Substitutions in a minibinder against a discoidin domain-containing protein

The starting design was an 86-residue minibinder whose strands and one loop lay against a largely loop-built surface of its target, a discoidin domain-containing protein from Streptomycetaceae.

Target sequence: MAQGRPATASGTSQTYGPGNAVDGDANSYWESTNNAFPQWIQVDLGCSRSLSKAVLKLPPATAWAARTQTLTVQGSTDGTTFTTLVNSAGYTFDPATGNTATINLPATPTRYLRLNVTGNTGWPAAQLSEFQVFGA

Starting design: DMERILKELGAKPAKNEYGNDYLRVEGVPKSEVVRVIKENGLKVKLLGALDKPDRIAYMVRVNDYYLKAILDKKKNRFKIEAFKAQ

In silico complex, binder last:
Amino acid sequence: MAQGRPATASGTSQTYGPGNAVDGDANSYWESTNNAFPQWIQVDLGCSRSLSKAVLKLPPATAWAARTQTLTVQGSTDGTTFTTLVNSAGYTFDPATGNTATINLPATPTRYLRLNVTGNTGWPAAQLSEFQVFGA
Amino acid sequence: DMERILKELGAKPAKNEYGNDYLRVEGVPKSEVVRVIKENGLKVKLLGALDKPDRIAYMVRVNDYYLKAILDKKKNRFKIEAFKAQ
């Protein structure tokens, strides 16, 4: 649902923009402004939809050593007022299991899906190579 | 002292859009980076890499710094951004 959709972010490091998280290339990635948590990325799904899960990825290569990103999932129908869909939690990205984290989502109607990242144990910024979103 | 080593490689102070300090090397030969690692016995922990046709980005930890080092494959020169670990 998110691939190829408009993505925006609170900050970007150099050329590692938020579009890299929705381009279907697991070897391109968004990196937020360094040492500046919290940082967010969001996708406009085009219309309000019932969602079931988000799947987050980092590049699968072993060079991308295991790390935990702490984040809150937020949703909006108008792009301005956001509500918490999933409370803050740590999500581990580990190359041994494909550098993939899955987040179950409530069926709340959502058009704009935002990840608000507050920490990363492996790098001083938010990092995301794929932001996949699935319908209910 | 990792800050001194980075300054020998040409690092200068910079600020991001949130006003946080970091160090930036605009360009340094790959051979010079390799020499400095060996001479100072630096231990480099790889945290990520992206290999593109014209450049490769390395994300590493060295002592108290996170480094993003981008090698221009044609020029054989690095650009480096260095962020002190909290």

The binder's third strand made backbone hydrogen bonds to target Ala63, Trp64 and Arg67. Nearby side chains met target Tyr16, Tyr29 and Trp123, while binder residues 16 to 20 lay along target Thr33 to Ala36. All structures and effects on binding here were computed, not measured. Each variant was built from the best design so far, called the working design, and compared with it.

The first variant combined Asn20Val and Leu50Gln. Binder Asn20 had hydrogen-bonded to the backbone of target Asn35, and Leu50 had rested against target Tyr16, Asn27, Tyr29 and Trp64. The variant was predicted to bind more strongly and became the working design. Val20 lay against target Asn35, and Gln50 stayed on target Tyr29 while bonding to the Asn27 backbone. An amide may suit this partly polar site, though either substitution could explain the gain.

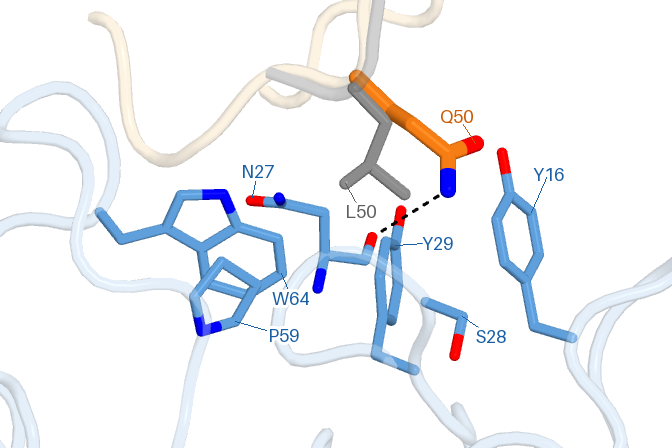
Leu50Gln near target Tyr16, Asn27, Tyr29 and Trp64, with the old side chain gray, the new one orange and target residues blue. Only one of the repeated predictions is pictured each time, with dashes for its possible hydrogen bonds; the description keeps to bonds found in a majority of the models.

Glu17Thr came with Leu47Glu. Binder Glu17 had hydrogen-bonded to target Thr33, while Leu47 had leaned on target Trp123 and bonded through its backbone to Arg67. This was a far worse binder in the prediction and was dropped. The complex could not be placed reliably, so no contacts were available to explain the loss.

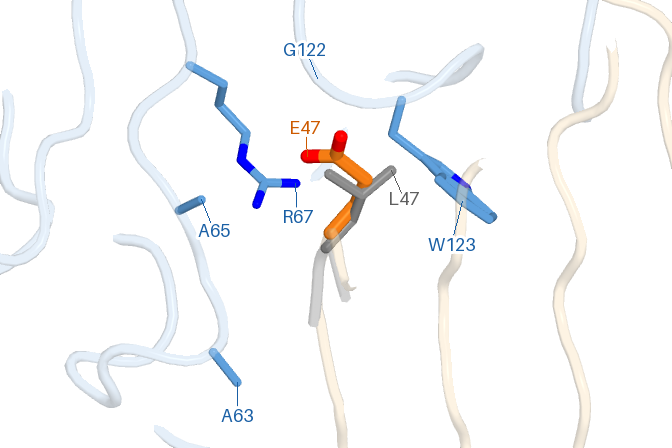
Leu47Glu near target Arg67, Gly122 and Trp123.

Leu46Val and Gln50Pro altered the third strand, where binder Leu46 had touched target Ala63 and Gln50 had engaged target Asn27 and Tyr29. The modelled grip loosened greatly, and the pair was discarded. Val46 made no lasting contact, Pro50 met target Trp64, and binder Ala49 lost its backbone bond to that tryptophan. Proline restricts the backbone and may have distorted the strand.

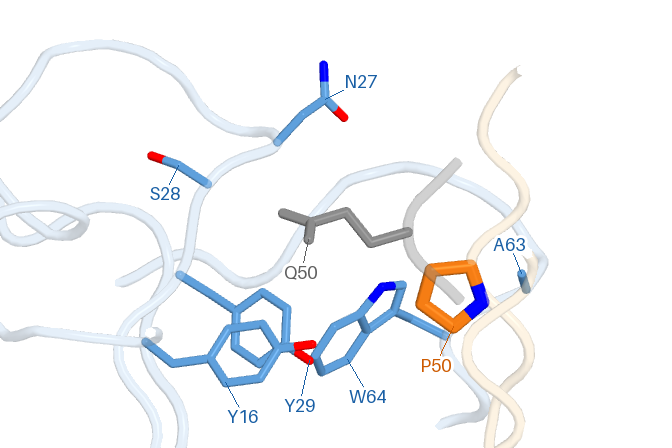
Gln50Pro near target Asn27, Tyr29 and Trp64.

Glu17Arg and Arg55Glu reversed the charges of binder residues that had hydrogen-bonded to target Thr33 and Tyr16, respectively. The variant was predicted to bind much less strongly and was set aside. Arg17 bonded to the backbone of target Ser10 instead, and Glu55 had no stable partner. The new bond probably could not make up for those surrendered.

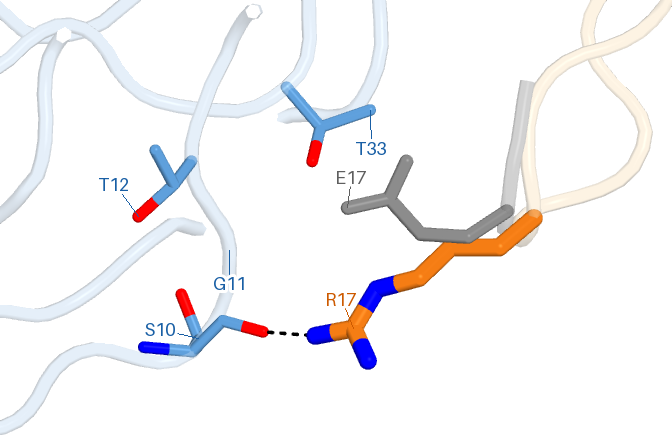
Glu17Arg near target Ser10 and Thr33.

Asp1Ser and Val36Ala changed a loop residue and a helix residue of the binder, neither in regular contact with the target. The result was computed to be about as good a binder, and the working design stood. The new side chains also stayed clear of the target, which probably explains the indifference.

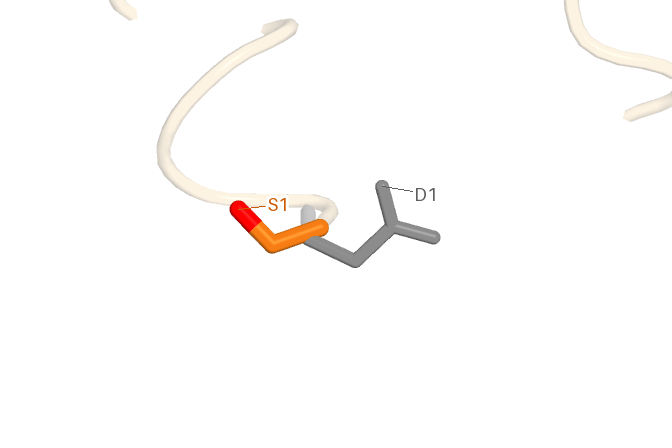
Asp1Ser, with no target residue close enough to draw.

Val20Lys and Gly48Lys followed. Binder Val20 had rested on target Asn35, and Gly48 had bonded backbone to backbone with target Ala63. The predicted grip weakened sharply, and neither was kept. No dependable arrangement of the complex emerged, leaving the cause uncertain, although a long side chain in place of glycine could obstruct a close backbone approach.

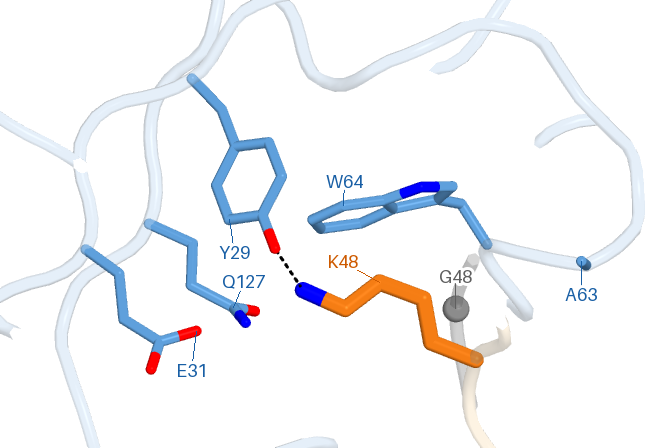
Gly48Lys near target Ala63 and Trp64.

Gln50Ala was paired with Arg55Lys. Binder Gln50 had bonded to the backbone of target Asn27, and Arg55 to target Tyr16. Binding was predicted to be far weaker, so the variant was dropped. Ala50 only grazed target Tyr29, and Lys55 found no consistent contact. Lysine preserved the charge, but apparently not arginine's hydrogen-bonding geometry.

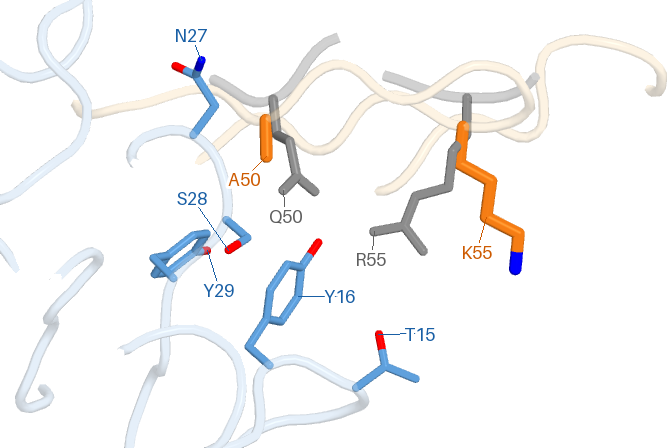
Gln50Ala and Arg55Lys near target Tyr16, Asn27 and Tyr29.

Next came Ile70Leu and Glu81Gln. Binder Ile70 had brushed target Gln14 and Tyr16, while Glu81 had hydrogen-bonded to Gln14. This was a worse binder by prediction and was not retained. Leu70 remained marginal, and Gln81 touched target Gln14 without the bond, suggesting that the carboxylate had been the better acceptor.

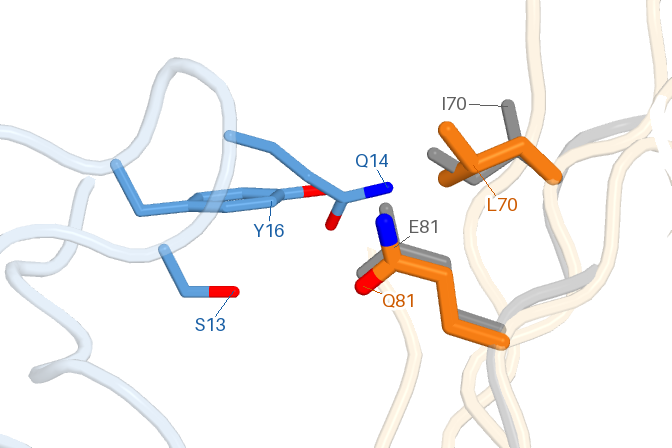
Glu81Gln and Ile70Leu near target Ser13, Gln14 and Tyr16.

Leu47Ala came with Ala57Arg. Binder Leu47 had contacted target Arg67 and Trp123, whereas Ala57 had scarcely reached target Tyr16. The computed grip tightened, and both substitutions entered the working design. Ala47 preserved the leucine's contacts. Arg57 lay against target Tyr16, hydrogen-bonded to Gln14 and Tyr29, and formed a salt bridge with Glu31. Binder Gln50 gained a bond to target Tyr16, though Glu81 lost its bond to target Gln14. Arginine's reach into this aromatic and acidic patch was the likeliest benefit, but it was not tested alone.

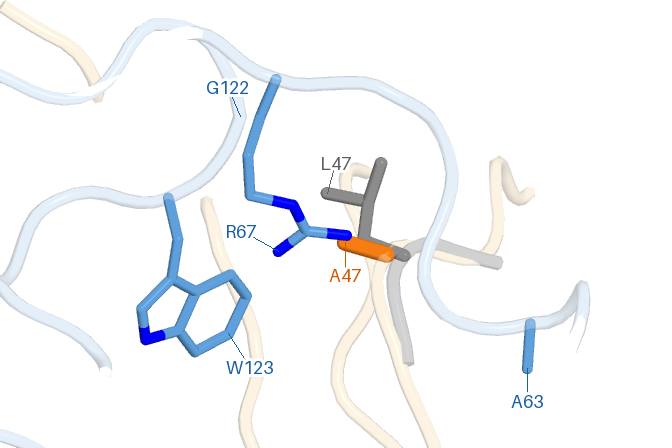
Leu47Ala near target Arg67, Gly122 and Trp123.

Asn16Ser and Ala47Ile were tried together. Binder Asn16 had touched target Thr33 and bonded to the Asn34 backbone, and Ala47 had met target Arg67 and Trp123. The variant was predicted to bind far less strongly and was discarded. Ser16 seemed too short to keep the bond. Ile47 held its contacts, but binder Gly48 lost its bond to target Ala63, perhaps because the branched neighbor shifted the strand.

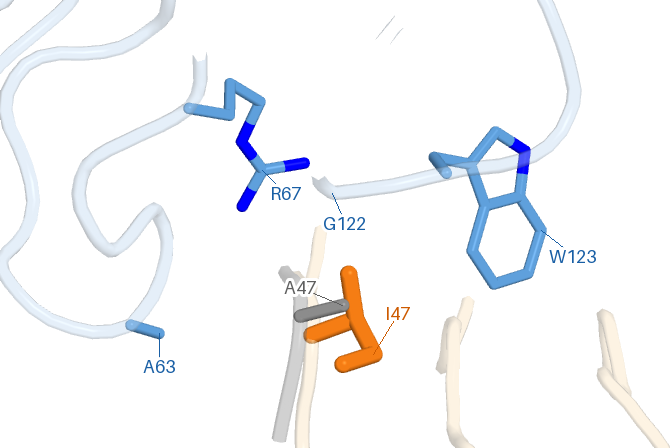
Ala47Ile near target Ala63, Arg67 and Trp123.

Tyr18Phe accompanied Met59Ala. Binder Tyr18 had hydrogen-bonded to target Gln39 and the Ser10 backbone, while Met59 had nestled among target Tyr29, Trp64 and Trp123. The model made this a much worse binder, and it was dropped. Phe18 still lay against target Thr33, Ala36 and Gln39 but had no hydroxyl for bonding, and Ala59 reached only target Trp123. Either loss could have mattered.

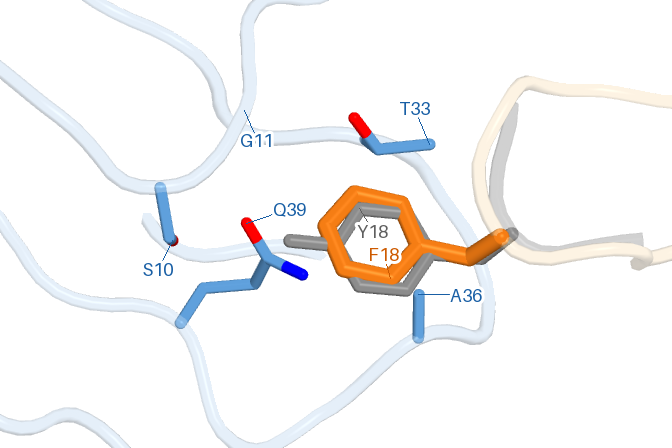
Tyr18Phe near target Ser10, Thr33, Ala36 and Gln39.

Ala47Arg was combined with Lys68Ile. Binder Ala47 had sat beside target Trp123. Lys68 had touched target Gln14 and Trp123, bonded to Ser13 and Asn34, and formed a salt bridge with Glu31. The predicted grip grew firmer, making this the working design. Arg47 kept the backbone bond to target Arg67 and extended over Gly122 as well as Trp123. Ile68 touched only target Trp123, while binder Arg57 picked up the bond to target Ser13. With Arg57 already serving target Glu31, the lysine may have been redundant.

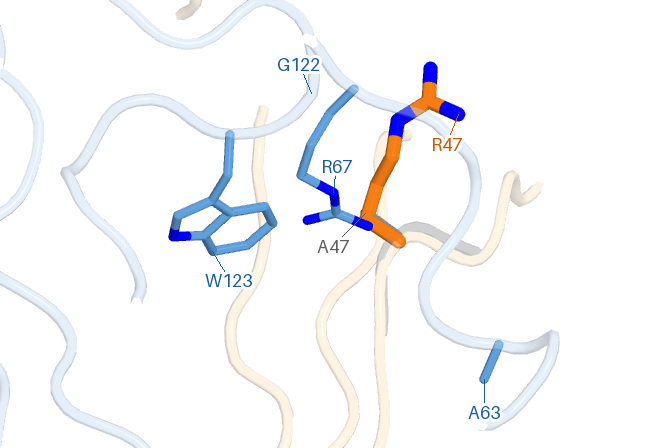
Ala47Arg near target Arg67, Gly122 and Trp123.

Met59Glu and Gln86Met replaced binder residues lying against target Tyr29, Trp64 and Trp123 and against target Asn35, respectively. The variant was predicted to bind about as strongly, so the working design stayed. Met86 kept the Asn35 contact. Glu59 still touched target Trp123 and bonded to Tyr29 and Gln127, but sat near the like charge of target Glu31. The new bonds may have offset repulsion and lost packing.

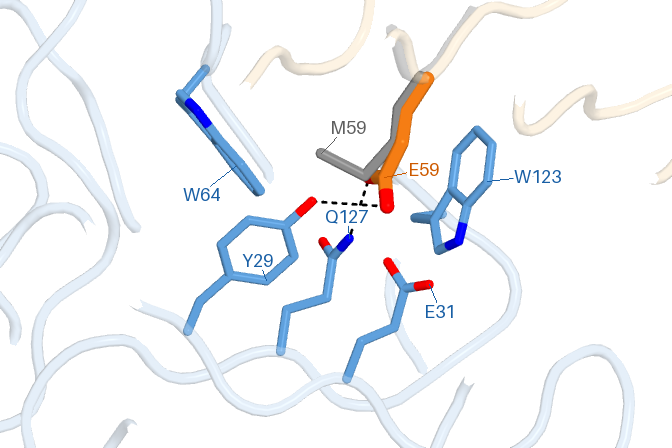
Met59Glu near target Tyr29, Glu31, Trp123 and Gln127.

Gln50Tyr came with Ile68Val. Binder Gln50 had bonded to target Tyr16 and Asn27, and Ile68 had rested on target Trp123. The result was a poorer binder in the model and was set aside. Val68 kept its contact, and Tyr50 lay against target Tyr16, Asn27 and Tyr29 without hydrogen bonds. Binder Arg55 and Arg57 also lost bonds to target Tyr16 and Ser13, suggesting that the ring disturbed the polar network.

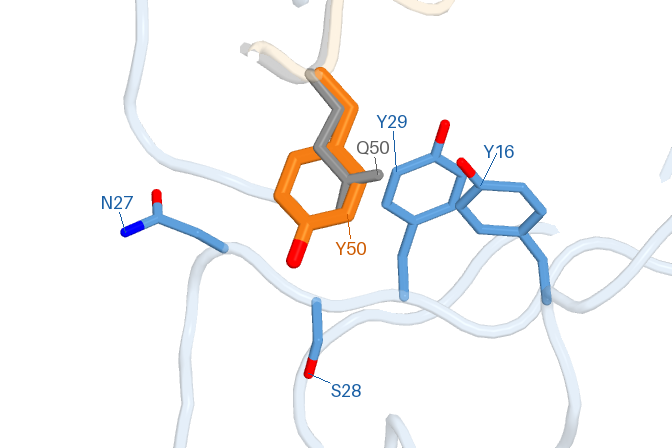
Gln50Tyr near target Tyr16, Asn27 and Tyr29.

Val20Glu and Phe83Met changed binder residues resting on target Asn35 and Asn34, respectively. The computed grip slackened, and the pair was not kept. Both new side chains met the same partners as before, so the contacts did not explain the decline.

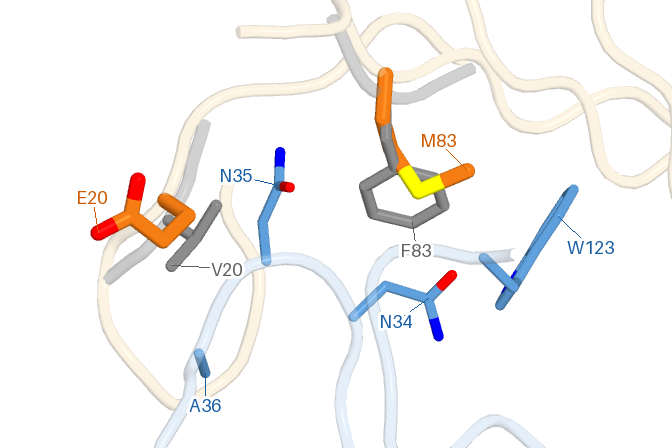
Phe83Met and Val20Glu near target Asn34 and Asn35.

Gln50Ile was joined by Gln86Tyr. Binder Gln50 had bonded to target Tyr16 and Asn27, and Gln86 had touched target Asn35. Predicted binding fell steeply, and the variant was dropped. Ile50 met target Tyr29 and Trp64, while Tyr86 only skimmed Asn35. Binder Arg55 lost its bond to target Tyr16, and Arg47 came near the like charge of target Arg67. Losing the amide's bonds again seemed a likely contributor.

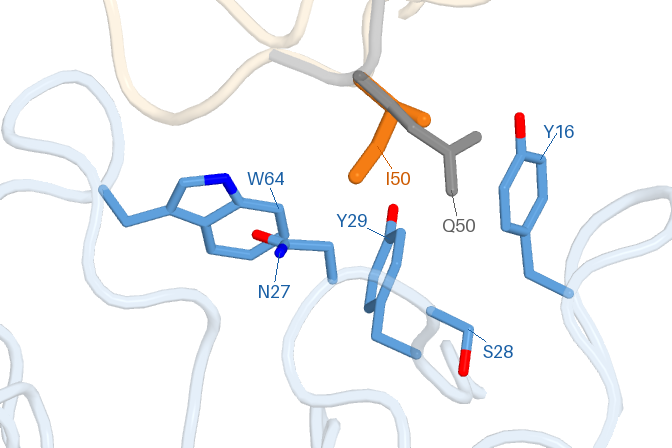
Gln50Ile near target Tyr16, Asn27, Tyr29 and Trp64.

Tyr18Ser came with Arg47Leu. Binder Tyr18 had bonded to target Ser10 and Gln39 while covering Thr33 and Ala36, and Arg47 had spanned target Gly122 and Trp123. This was predicted to be a worse binder and was discarded. Ser18 hardly reached the target, and Leu47 lost the Gly122 contact. A hydroxyl without the ring's length was probably insufficient.

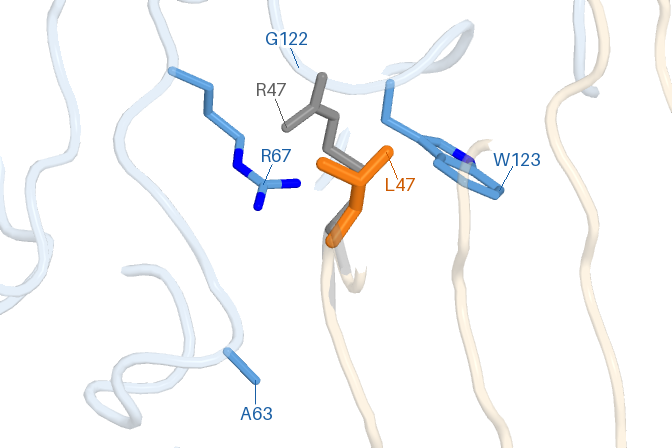
Arg47Leu near target Arg67, Gly122 and Trp123.

Gly48Lys was paired with Lys84Glu. The old binder residues had made backbone bonds to target Ala63 and Asn35, respectively. The modelled grip loosened, and neither was adopted. Glu84 kept its bond, but Lys48 only grazed target Ala63, and binder Leu46 and Arg47 lost contacts with target Ala63, Arg67 and Trp123. The added bulk probably pushed the strand away.

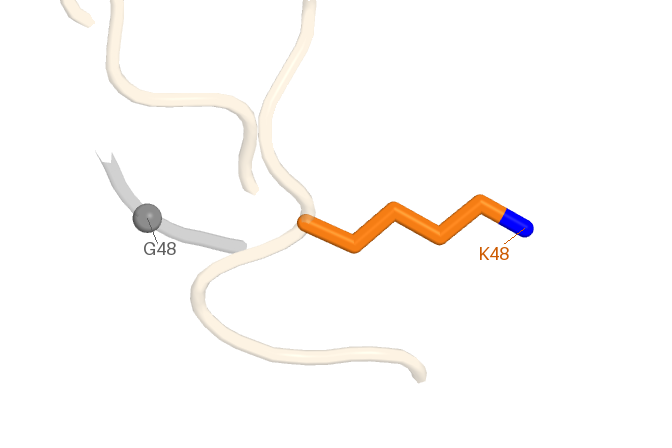
Gly48Lys, with the old binder laid onto the new pose and no target residue close enough to draw.

Tyr18Glu was tried with Arg47Leu, replacing the binder tyrosine bonded to target Ser10 and Gln39 and the arginine over target Gly122 and Trp123. The variant was predicted to bind less strongly, and the working design stood. Glu18 touched target Thr33 and Ala36 without the tyrosine's bonds, and Leu47 again missed target Gly122. Either change could have been responsible.

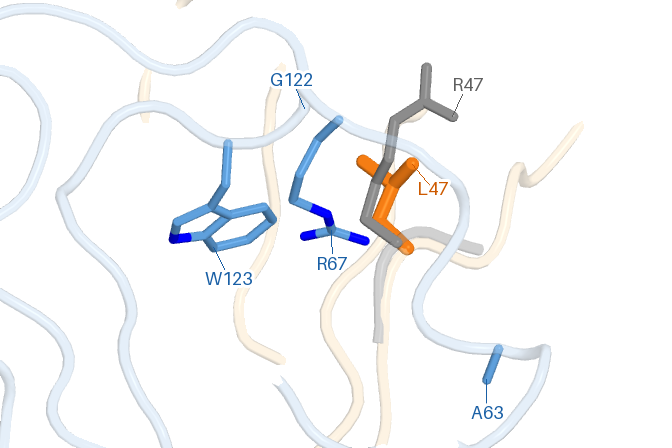
Arg47Leu beside target Ala63, Arg67, Gly122 and Trp123.

The best design overall carried Asn20Val, Leu47Arg, Leu50Gln, Ala57Arg and Lys68Ile. It had a confidently modelled interface and was predicted to bind far better than the start.

Final design: DMERILKELGAKPAKNEYGVDYLRVEGVPKSEVVRVIKENGLKVKLRGAQDKPDRIRYMVRVNDYYLIAILDKKKNRFKIEAFKAQ

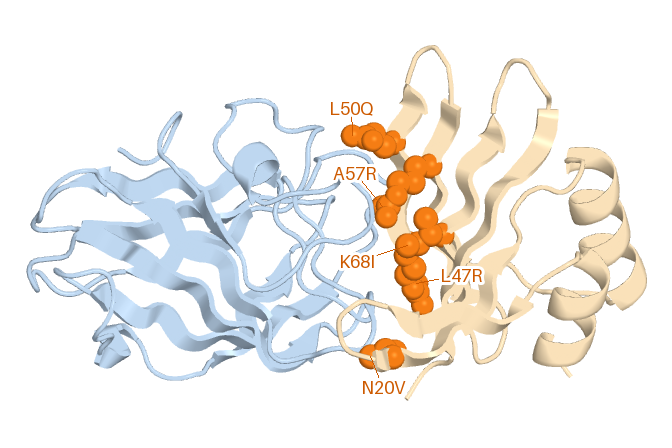
The whole final complex, with the target pale blue, the binder pale orange and side chains that differ from the start as orange spheres.

Because substitutions came in pairs, the preferences at single positions remained inferences. The predictions favored a binder strand lying close along target Ala63, Trp64 and Arg67, with glycine at 48 and arginine at 47 reaching over target Gly122 and Trp123. Around target Tyr16, Tyr29 and Glu31, they favored long hydrogen-bonding side chains, namely binder Gln50, Arg55 and Arg57, with Glu81 facing target Gln14. Target Trp123 was well served by binder Met59, Tyr66 and Ile68, although glutamate appeared tolerable at 59. Along target Thr33 to Gln39, the favored binder residues were Asn16, Glu17, Val20, Phe83 and Tyr18, which offered both a ring and a hydroxyl. The predictions argued against bulk at 48, against proline or other replacements lacking the amide at 50, and against shortening side chains until they could no longer reach their hydrogen-bonding partners.